The binder, a nanobody, covers a surface of the bacterial large ribosomal subunit protein uL18 that is built from β-strands, adjoining loops and the edge of a helix. Aromatic, polar and basic side chains all lie within it. The structures and binding effects described here come from computation rather than measurement.

Target sequence: MAKTTSGLNQRKRRHIRVRKKVAGTSDRPRLSVFRSANHIYAQVIDDDNGNTIASASTVEADINQQKDGKTKVEIAAIVGKLAGERATEKGVNKVVFDRAGFKYHGRVKALAEGARKAGLDF

Starting binder sequence: QVQLQESGGGLVQPGGSLRLSCAASGFISNVLVMSWVRQAPGEGREWVSDILVVNDATFYADSVKGRFTIARDNVKNTLYLLMDSLKSDDTAVYYCARSALRDDFDTREAEEHWGQGTQVTVSS

Predicted structure:
């Protein structure tokens, strides 16, 4: 097992602001964005019950097939729109957006705007 | 600097199984996604699998779906890749990665922490 990072935190000591945790409910679930090196994910999560109501990501074959000729920002918008459509099909119209600490620009912004175009209110 | 270290690779026959592990030398705050990526000789890196920290949702490349399982152990701070029904096409160096928010609140960008890799060789 690895050692703690306490010593490394000393060298990276910065103003670590405590971020208010975004939580959703069954009536207003949480739309979360996750970004890795290879993929972007949107999830609509019911934090009261701990389950995912709807999701979309670039790992899906249908979205992968649309990547040709599109920018990463355009694909993120498609992912957001699809997550929103799936959420709406499950009766979810209002969410709280959780950008998971990412800046609201680029792919994260495009995803959120895609979800709004699908009809999600946030 | 925290280091990720893969282990569990080796030589295995087609149809065999391996379990890869990825341990961190220390704590990495704000990890959002943990990943496995592989690189075969002479090829670029190929994404294998992601697991989302918030709810352990798992995702796989089509080439490994149904044969590989990503999992993690929060107590041991370890990421796993359980590989079954191995084929010669699975021969590669396997890397783990963790995608985290930077400690610096002002930038709020994703930061990738990569392991050093472990060799998996599938041959008769």
């Amino acid at each position: 097992m690895a050692k703690t990072t306490s010593g490394l935190n000393q060298r990276k000591r910065r103003h670590i602001r405590v971020r208010k945790k975004v939580a959703g409910t069954s009536d207003r679930p949480r739309l979360s964005v996750f970004r890795s090196a290879n993929h972007i994910y949107a999830q609509v999560i019911d934090d009261d019950n701990g389950n995912t109501i709807a999701s979309a990501s670039t790992v899906e074959a249908d979205i992968n097939q649309q990547k040709d000729g599109k920018t990463k920002v355009e694909i993120a918008a498609i992912v957001g729109k699809l997550a929103g459509e799936r959420a709406t099909e499950k009766g979810v119209n209002k969410v709280v957006f959780d950008r998971a600490g990412f800046k609201y620009h680029g792919r994260v912004k495009a995803l959120a705007e895609g979800a709004r175009k699908a009809g999600l209110d946030f | 600097q925290v280091q990720l270290q893969e282990s569990g690779g080796g030589l295995v026959q087609p149809g065999g199984s391996l379990r890869l592990s990825c341990a961190a030398s220390g704590f990495i705050s704000n990890v959002l996604v943990m990943s496995w990526v592989r690189q075969a000789p002479g090829e670029g890196r190929e994404w294998v699998s992601d697991i989302l920290v918030v709810n352990d949702a798992t995702f796989y490349a089509d080439s490994v779906k149904g044969r590989f399982t990503i999992a993690r152990d929060n107590v041991k701070n370890t990421l796993y890749l359980l590989m079954d029904s191995l084929k010669s096409d699975d021969t590669a160096v396997y890397y783990c990665a963790r995608s985290a928010l930077r400690d610096d609140f002002d930038t709020r960008e994703a930061e990738e922490h990569w392991g050093q890799g472990t060799q998996v060789t599938v041959s008769s």

Numbering is sequential along each chain and follows no antibody scheme. Each step edits the incumbent, the best design so far, and is compared with it.

The first step, Asp50Tyr, replaces a CDR2 aspartate that hydrogen-bonds to target Ser36 and Tyr41 and rests against the Tyr41 side chain. With this edit introduced, predicted binding is looser, and the starting design remains the incumbent. The variant cannot be placed reliably on the target. A bulky ring probably cannot reproduce the hydrogen bonds of a short carboxylate here.

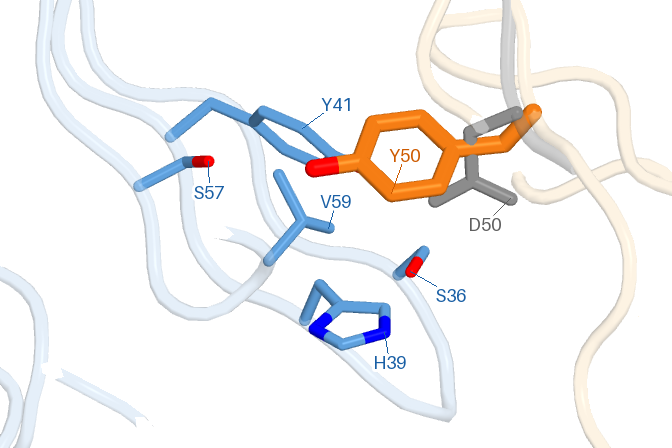
Asp50Tyr is overlaid on the earlier pose, with the old side chain gray, the new one orange, and target Ser36, His39, Tyr41, Ser57 and Val59 blue. The close-ups each come from a single predicted structure, whose polar contacts are dashed; the discussion ignores those that don't recur across predictions.

Asp104Tyr alters a CDR3 residue that only grazes target Arg14. The variant is predicted to be indistinguishable from the incumbent and is set aside. The tyrosine merely brushes target Arg13 and Arg14, which suggests a position too peripheral for either side chain to contribute much.

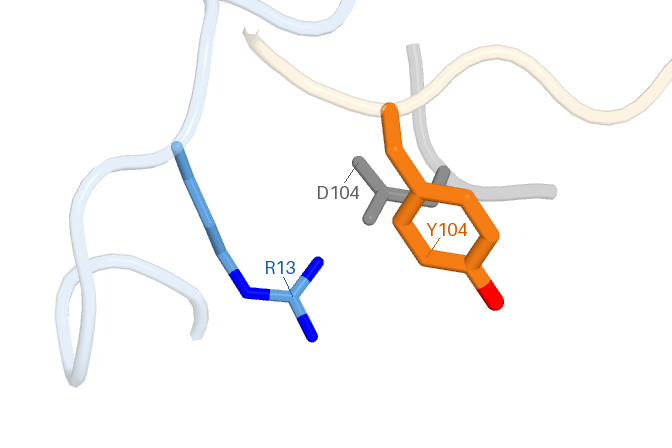
Asp104Tyr is shown near target Arg13, with the old binder laid onto the new pose.

The next step combines Phe27Tyr, Leu52Tyr and Ser99Met. In the binder, Phe27 of CDR1 has no stable target contact, Leu52 of CDR2 lies against target Tyr41 and Gln43, and Ser99 of CDR3 meets target Ser36. Together the edits disfavor modelled binding, and none is kept. No dependable pose emerges. Crowding at position 52 is plausible, but no edit can be singled out.

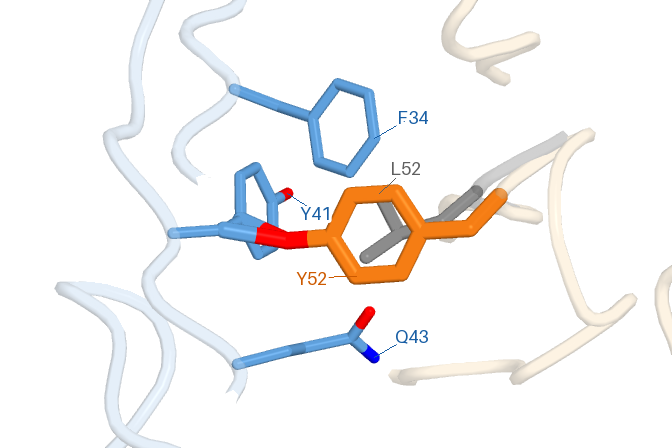
Leu52Tyr is shown with target Phe34, Tyr41 and Gln43.

Arg108Asp reverses the charge of a CDR3 residue that leans on target Gly101 and Lys103, close to target Arg17, Arg19 and Arg99. The edit is predicted to help binding and is carried forward. In a shifted pose, Asp108 forms a salt bridge with target Arg107 and a hydrogen bond to that residue's backbone, touches target His105, and bonds through its own backbone to target Arg35. Binder Glu109 also pairs with target Arg107 and binder Trp114 reaches target Ala37, while binder Ser99 eases away from target Ser36. The likely reason is that an acid replaces repulsion with attraction on this basic surface.

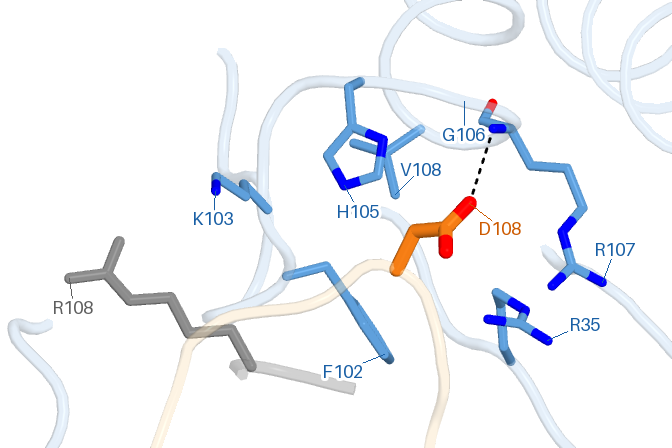
Arg108Asp is shown with target Arg35, Lys103, His105 and Arg107, with the old binder laid onto the new pose.

Consider Leu52Met, at a leucine now nestled against target Phe34, Tyr41 and Gln43. It hurts predicted binding severely and is dropped. Without a reliable pose, its contacts are unknown. This aromatic patch may need the compact, branched shape of leucine, an inference also consistent with the earlier tyrosine variant.

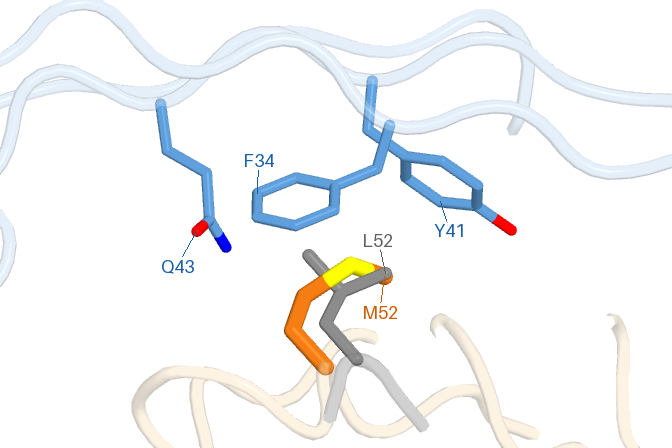
Leu52Met is shown beside target Phe34, Tyr41 and Gln43.

Leu101Gln modifies CDR3 where it contacts target Gly101 and Phe102. Computed affinity holds steady, so the leucine stays. Glutamine retains the Phe102 contact, while binder Glu109 loses its salt bridge to target Arg35. The position appears to tolerate a polar side chain of similar size.

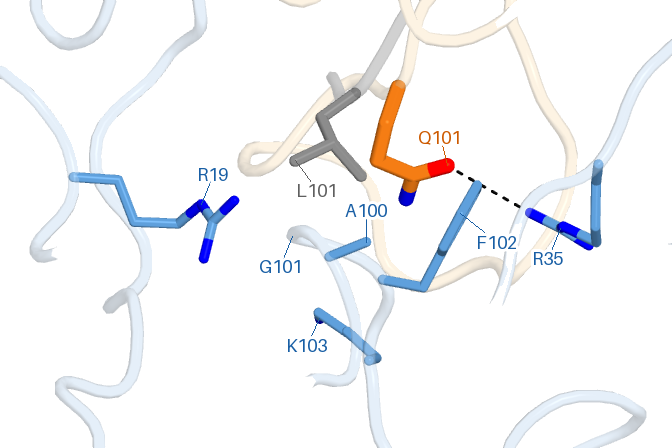
Leu101Gln is shown with target Arg19, Arg35, Gly101 and Phe102.

Leu32Met changes a CDR1 residue that also rests on target Phe102. If this edit is introduced, expected binding stays level, and the incumbent stands. Methionine preserves the contact, and binder Leu101 gains one with target Ala100. Either hydrophobic side chain seems adequate here.

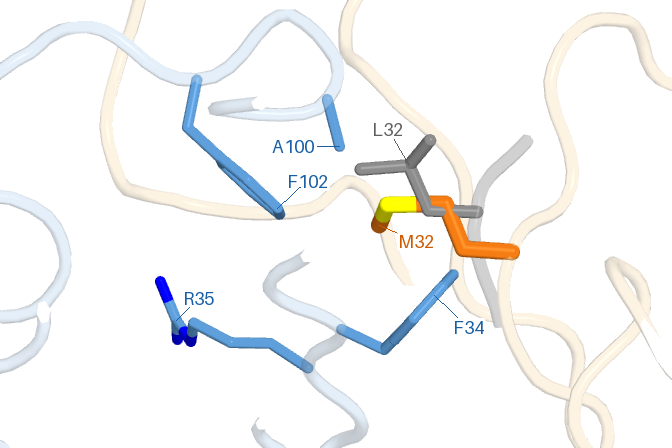
Leu32Met is shown with target Phe34, Arg35, Ala100 and Phe102.

Val33Leu, Phe59Tyr and Asp106Glu come together, one in each CDR. Binder Val33 contacts target Ser36, Phe59 lies on target Tyr41 and Val59, and Asp106 skims target Lys103. The combination is predicted to bind more loosely than the incumbent and is discarded. Leu33 adds a contact with target Tyr41, Tyr59 a hydrogen bond to target Gln43, and Glu106 forms a salt bridge with target Arg99. However, binder Asp108 loses its bonds to target Arg107, and binder Trp114 leaves target Ala37. The losses may outweigh the gains, though the responsible edit is unresolved.

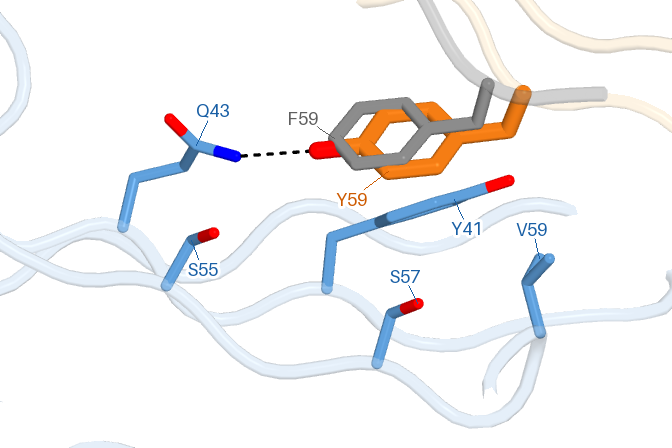
Phe59Tyr is shown with target Tyr41, Gln43, Ser55, Ser57 and Val59.

Arg102Glu reverses a CDR3 charge that makes no lasting contact with the target. Its influence on modelled binding is neutral, and it is not retained. The glutamate finds no steady partner either. The pose shifts, separating binder Asp108 from target Arg107 and breaking the salt bridge from binder Glu109 to target Arg35. The contacts do not explain why these losses carry no evident cost.

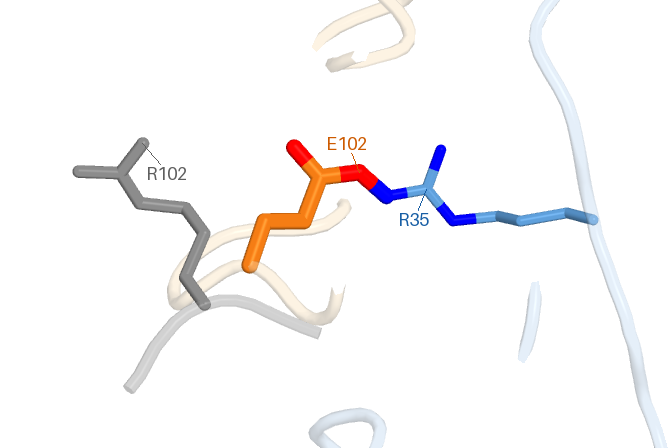
Arg102Glu is shown with target Arg35, with the old binder laid onto the new pose.

Arg102Pro, Phe105Glu and Ala110Pro all fall in CDR3. Binder Arg102 and Phe105 lack stable target contacts, while Ala110 sits against target Phe102. The set is predicted to help binding, and all three edits enter the incumbent. The backbone of Pro102 hydrogen-bonds to target Arg19, Pro110 keeps the alanine's contact, and Glu105 remains unengaged. Binder Val54 reaches target Ile45, binder Asp108 trades its bonds with target Arg107 for a hydrogen bond to target His105, and binder Trp114 parts from target Ala37. The prolines may stiffen the loop, and the more negative charge may suit the target, but their shares cannot be separated.

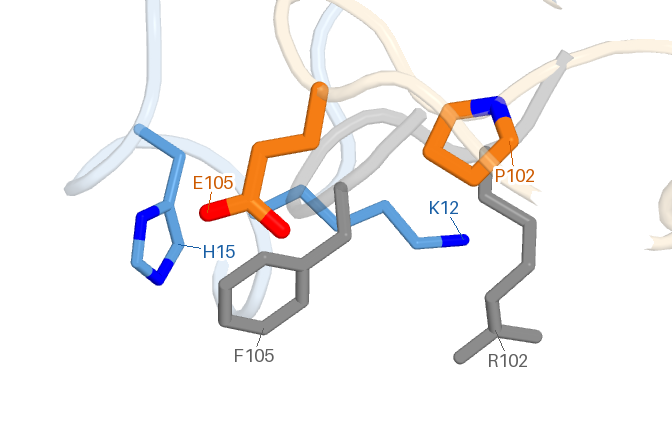
Phe105Glu and Arg102Pro are shown with target Lys12 and His15, with the old binder laid onto the new pose.

Next come Asn55Ser, Asp103Lys and Glu109Tyr. Binder Asn55 hydrogen-bonds to target Gln43 and Thr52, Asp103 lightly touches target Thr5 and Leu8, and Glu109 forms salt bridges with target Arg35 and Arg107. The edits greatly hurt predicted binding and are rejected. No trustworthy pose results. Shortening a hydrogen-bonding residue, removing a paired acid and adding positive charge could each contribute.

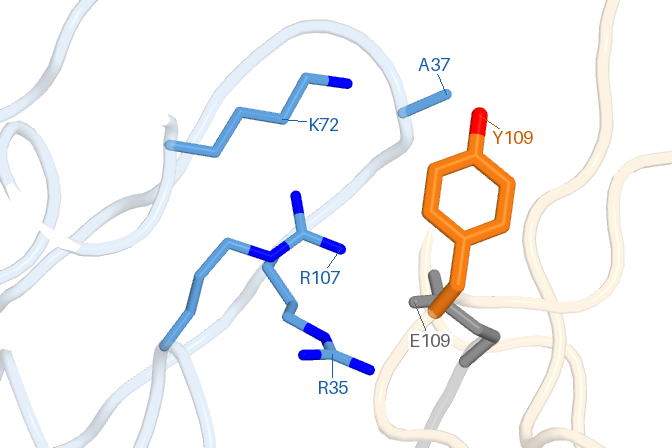
Glu109Tyr is shown with target Arg35, Ala37, Lys72 and Arg107.

Glu112Ile modifies a CDR3 residue that touches target Ala37 and hydrogen-bonds to its backbone. Computed affinity rises, and the edit is kept. Isoleucine holds the contact without the hydrogen bond. Binder Asp108 gains a salt bridge with target Arg35 and regains the bond to the target Arg107 backbone, while giving up its hydrogen bond to target His105. Binder Pro110 meets target Arg35, and binder Asp106 loosens from target Arg99 and Lys103. A nonpolar neighbor may suit the alanine better, although the rearranged contacts could matter as much.

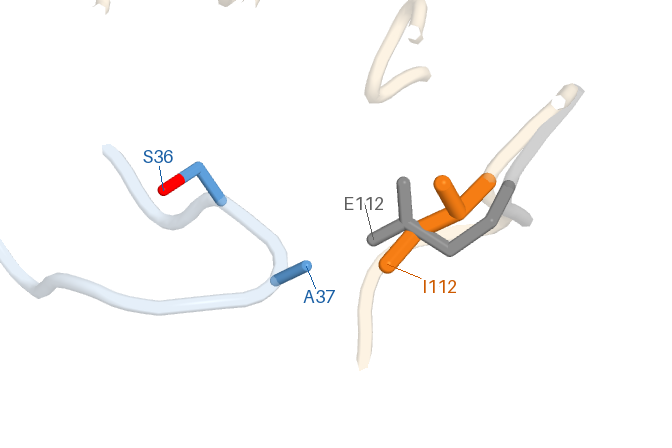
Glu112Ile is shown beside target Ser36 and Ala37.

Asp106Gln removes a CDR3 charge in marginal contact with target Lys103. With it in place, predicted binding is steady, so the aspartate remains. Glutamine touches the lysine just as faintly, and binder Asp108 adds a contact with target Val108. The charge at position 106 apparently contributes little in this design.

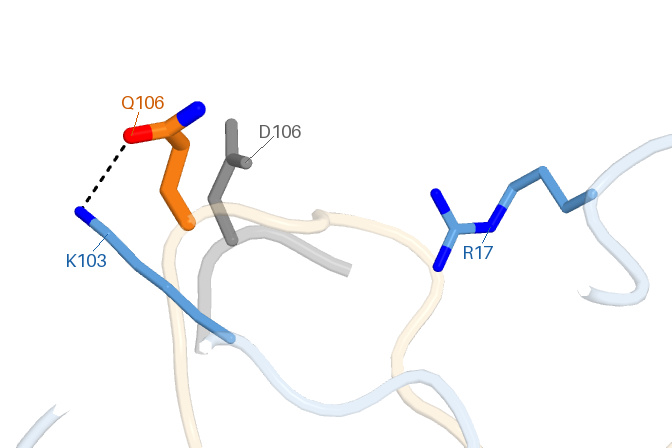
Asp106Gln is shown with target Arg17 and Lys103.

Asp50Asn, Leu101Val and Pro110Glu are tried together. Binder Asp50 hydrogen-bonds to target Ser36 and Tyr41, Leu101 lies against target Arg19, Gly101 and Phe102, and Pro110 against target Arg35 and Phe102. The variant is predicted to bind far more loosely than the incumbent and is dropped. Its placement is uncertain. Altered hydrogen bonding at position 50 and poorer nonpolar cover of target Phe102 are both possible causes.

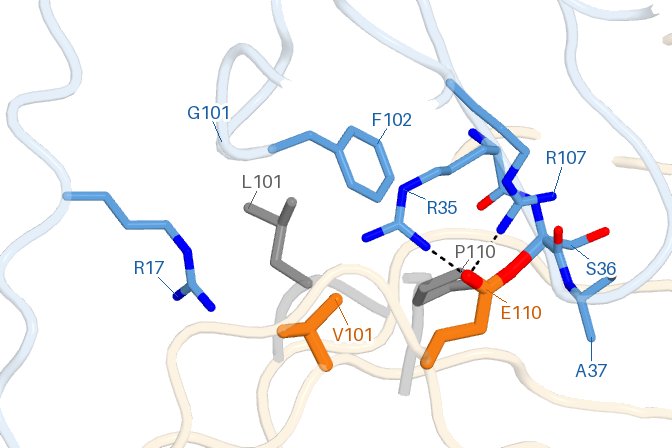
Pro110Glu and Leu101Val are shown with target Arg35, Gly101, Phe102 and Arg107.

Ser99Phe enlarges a CDR3 residue that now only brushes target Arg35, Ser36 and Ala37. The edit favors modelled binding and is carried forward. The ring settles against target Ser36 and Ala37. The backbones of binder Pro102 and Glu105 bond to target Arg19, and binder Asp106 pairs with target Arg99. Meanwhile, binder Leu32 leaves target Phe102, and binder Asp108 loses its salt bridge to target Arg35 and its bond to the target Arg107 backbone. Phenylalanine probably fills space that serine leaves open. The earlier methionine, tried alongside other edits, does not test this idea.

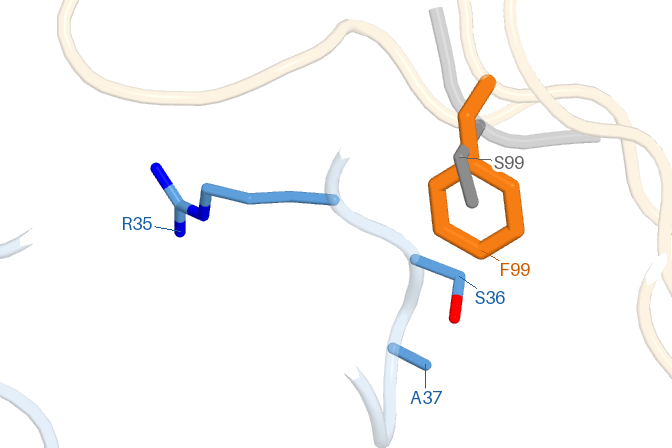
Ser99Phe is shown with target Arg35, Ser36 and Ala37.

The best design overall carries Ser99Phe, Arg102Pro, Phe105Glu, Arg108Asp, Ala110Pro and Glu112Ile, all in CDR3. It is predicted to bind far better than the start, with a confidently modelled interface.

Final binder sequence: QVQLQESGGGLVQPGGSLRLSCAASGFISNVLVMSWVRQAPGEGREWVSDILVVNDATFYADSVKGRFTIARDNVKNTLYLLMDSLKSDDTAVYYCARFALPDDEDTDEPEIHWGQGTQVTVSS

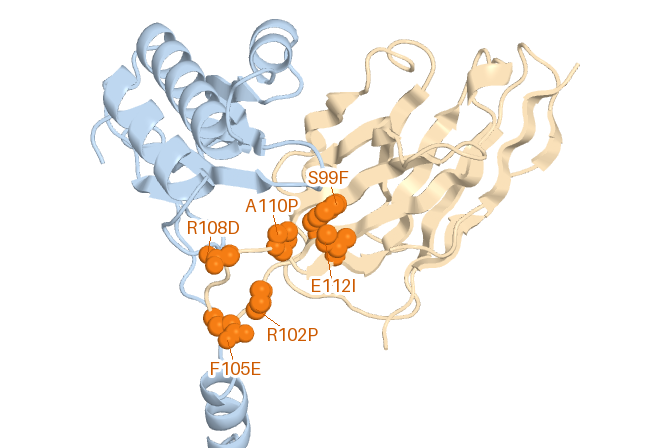
The final complex is shown with the target pale blue, the binder pale orange, and side chains that differ from the start as orange spheres.

On the target's strands, the predictions favor keeping CDR2 intact: Asp50 bonded to target Tyr41 and nearby Ser36, a branched Leu52 against target Phe34, Tyr41 and Gln43, and, on less direct evidence, a polar Asn55 and an aromatic Phe59. Against target Ser36 and Ala37, they favor hydrophobic residues at binder positions 99 and 112, although Ile112 has no steady contact in the final model. Facing the target's arginines, they favor an acidic CDR3, with Asp108 and with Glu109 bridging target Arg35 and Arg107. Binder Leu101 and Pro110 cover target Phe102, with the two prolines and Glu105 supported only as a group. The predictions argue against arginine at binder position 108, tyrosine at 50 and even the mild exchange of Leu52 for methionine, while the single edits tried at 32, 101, 102, 104 and 106 offer no clear gain.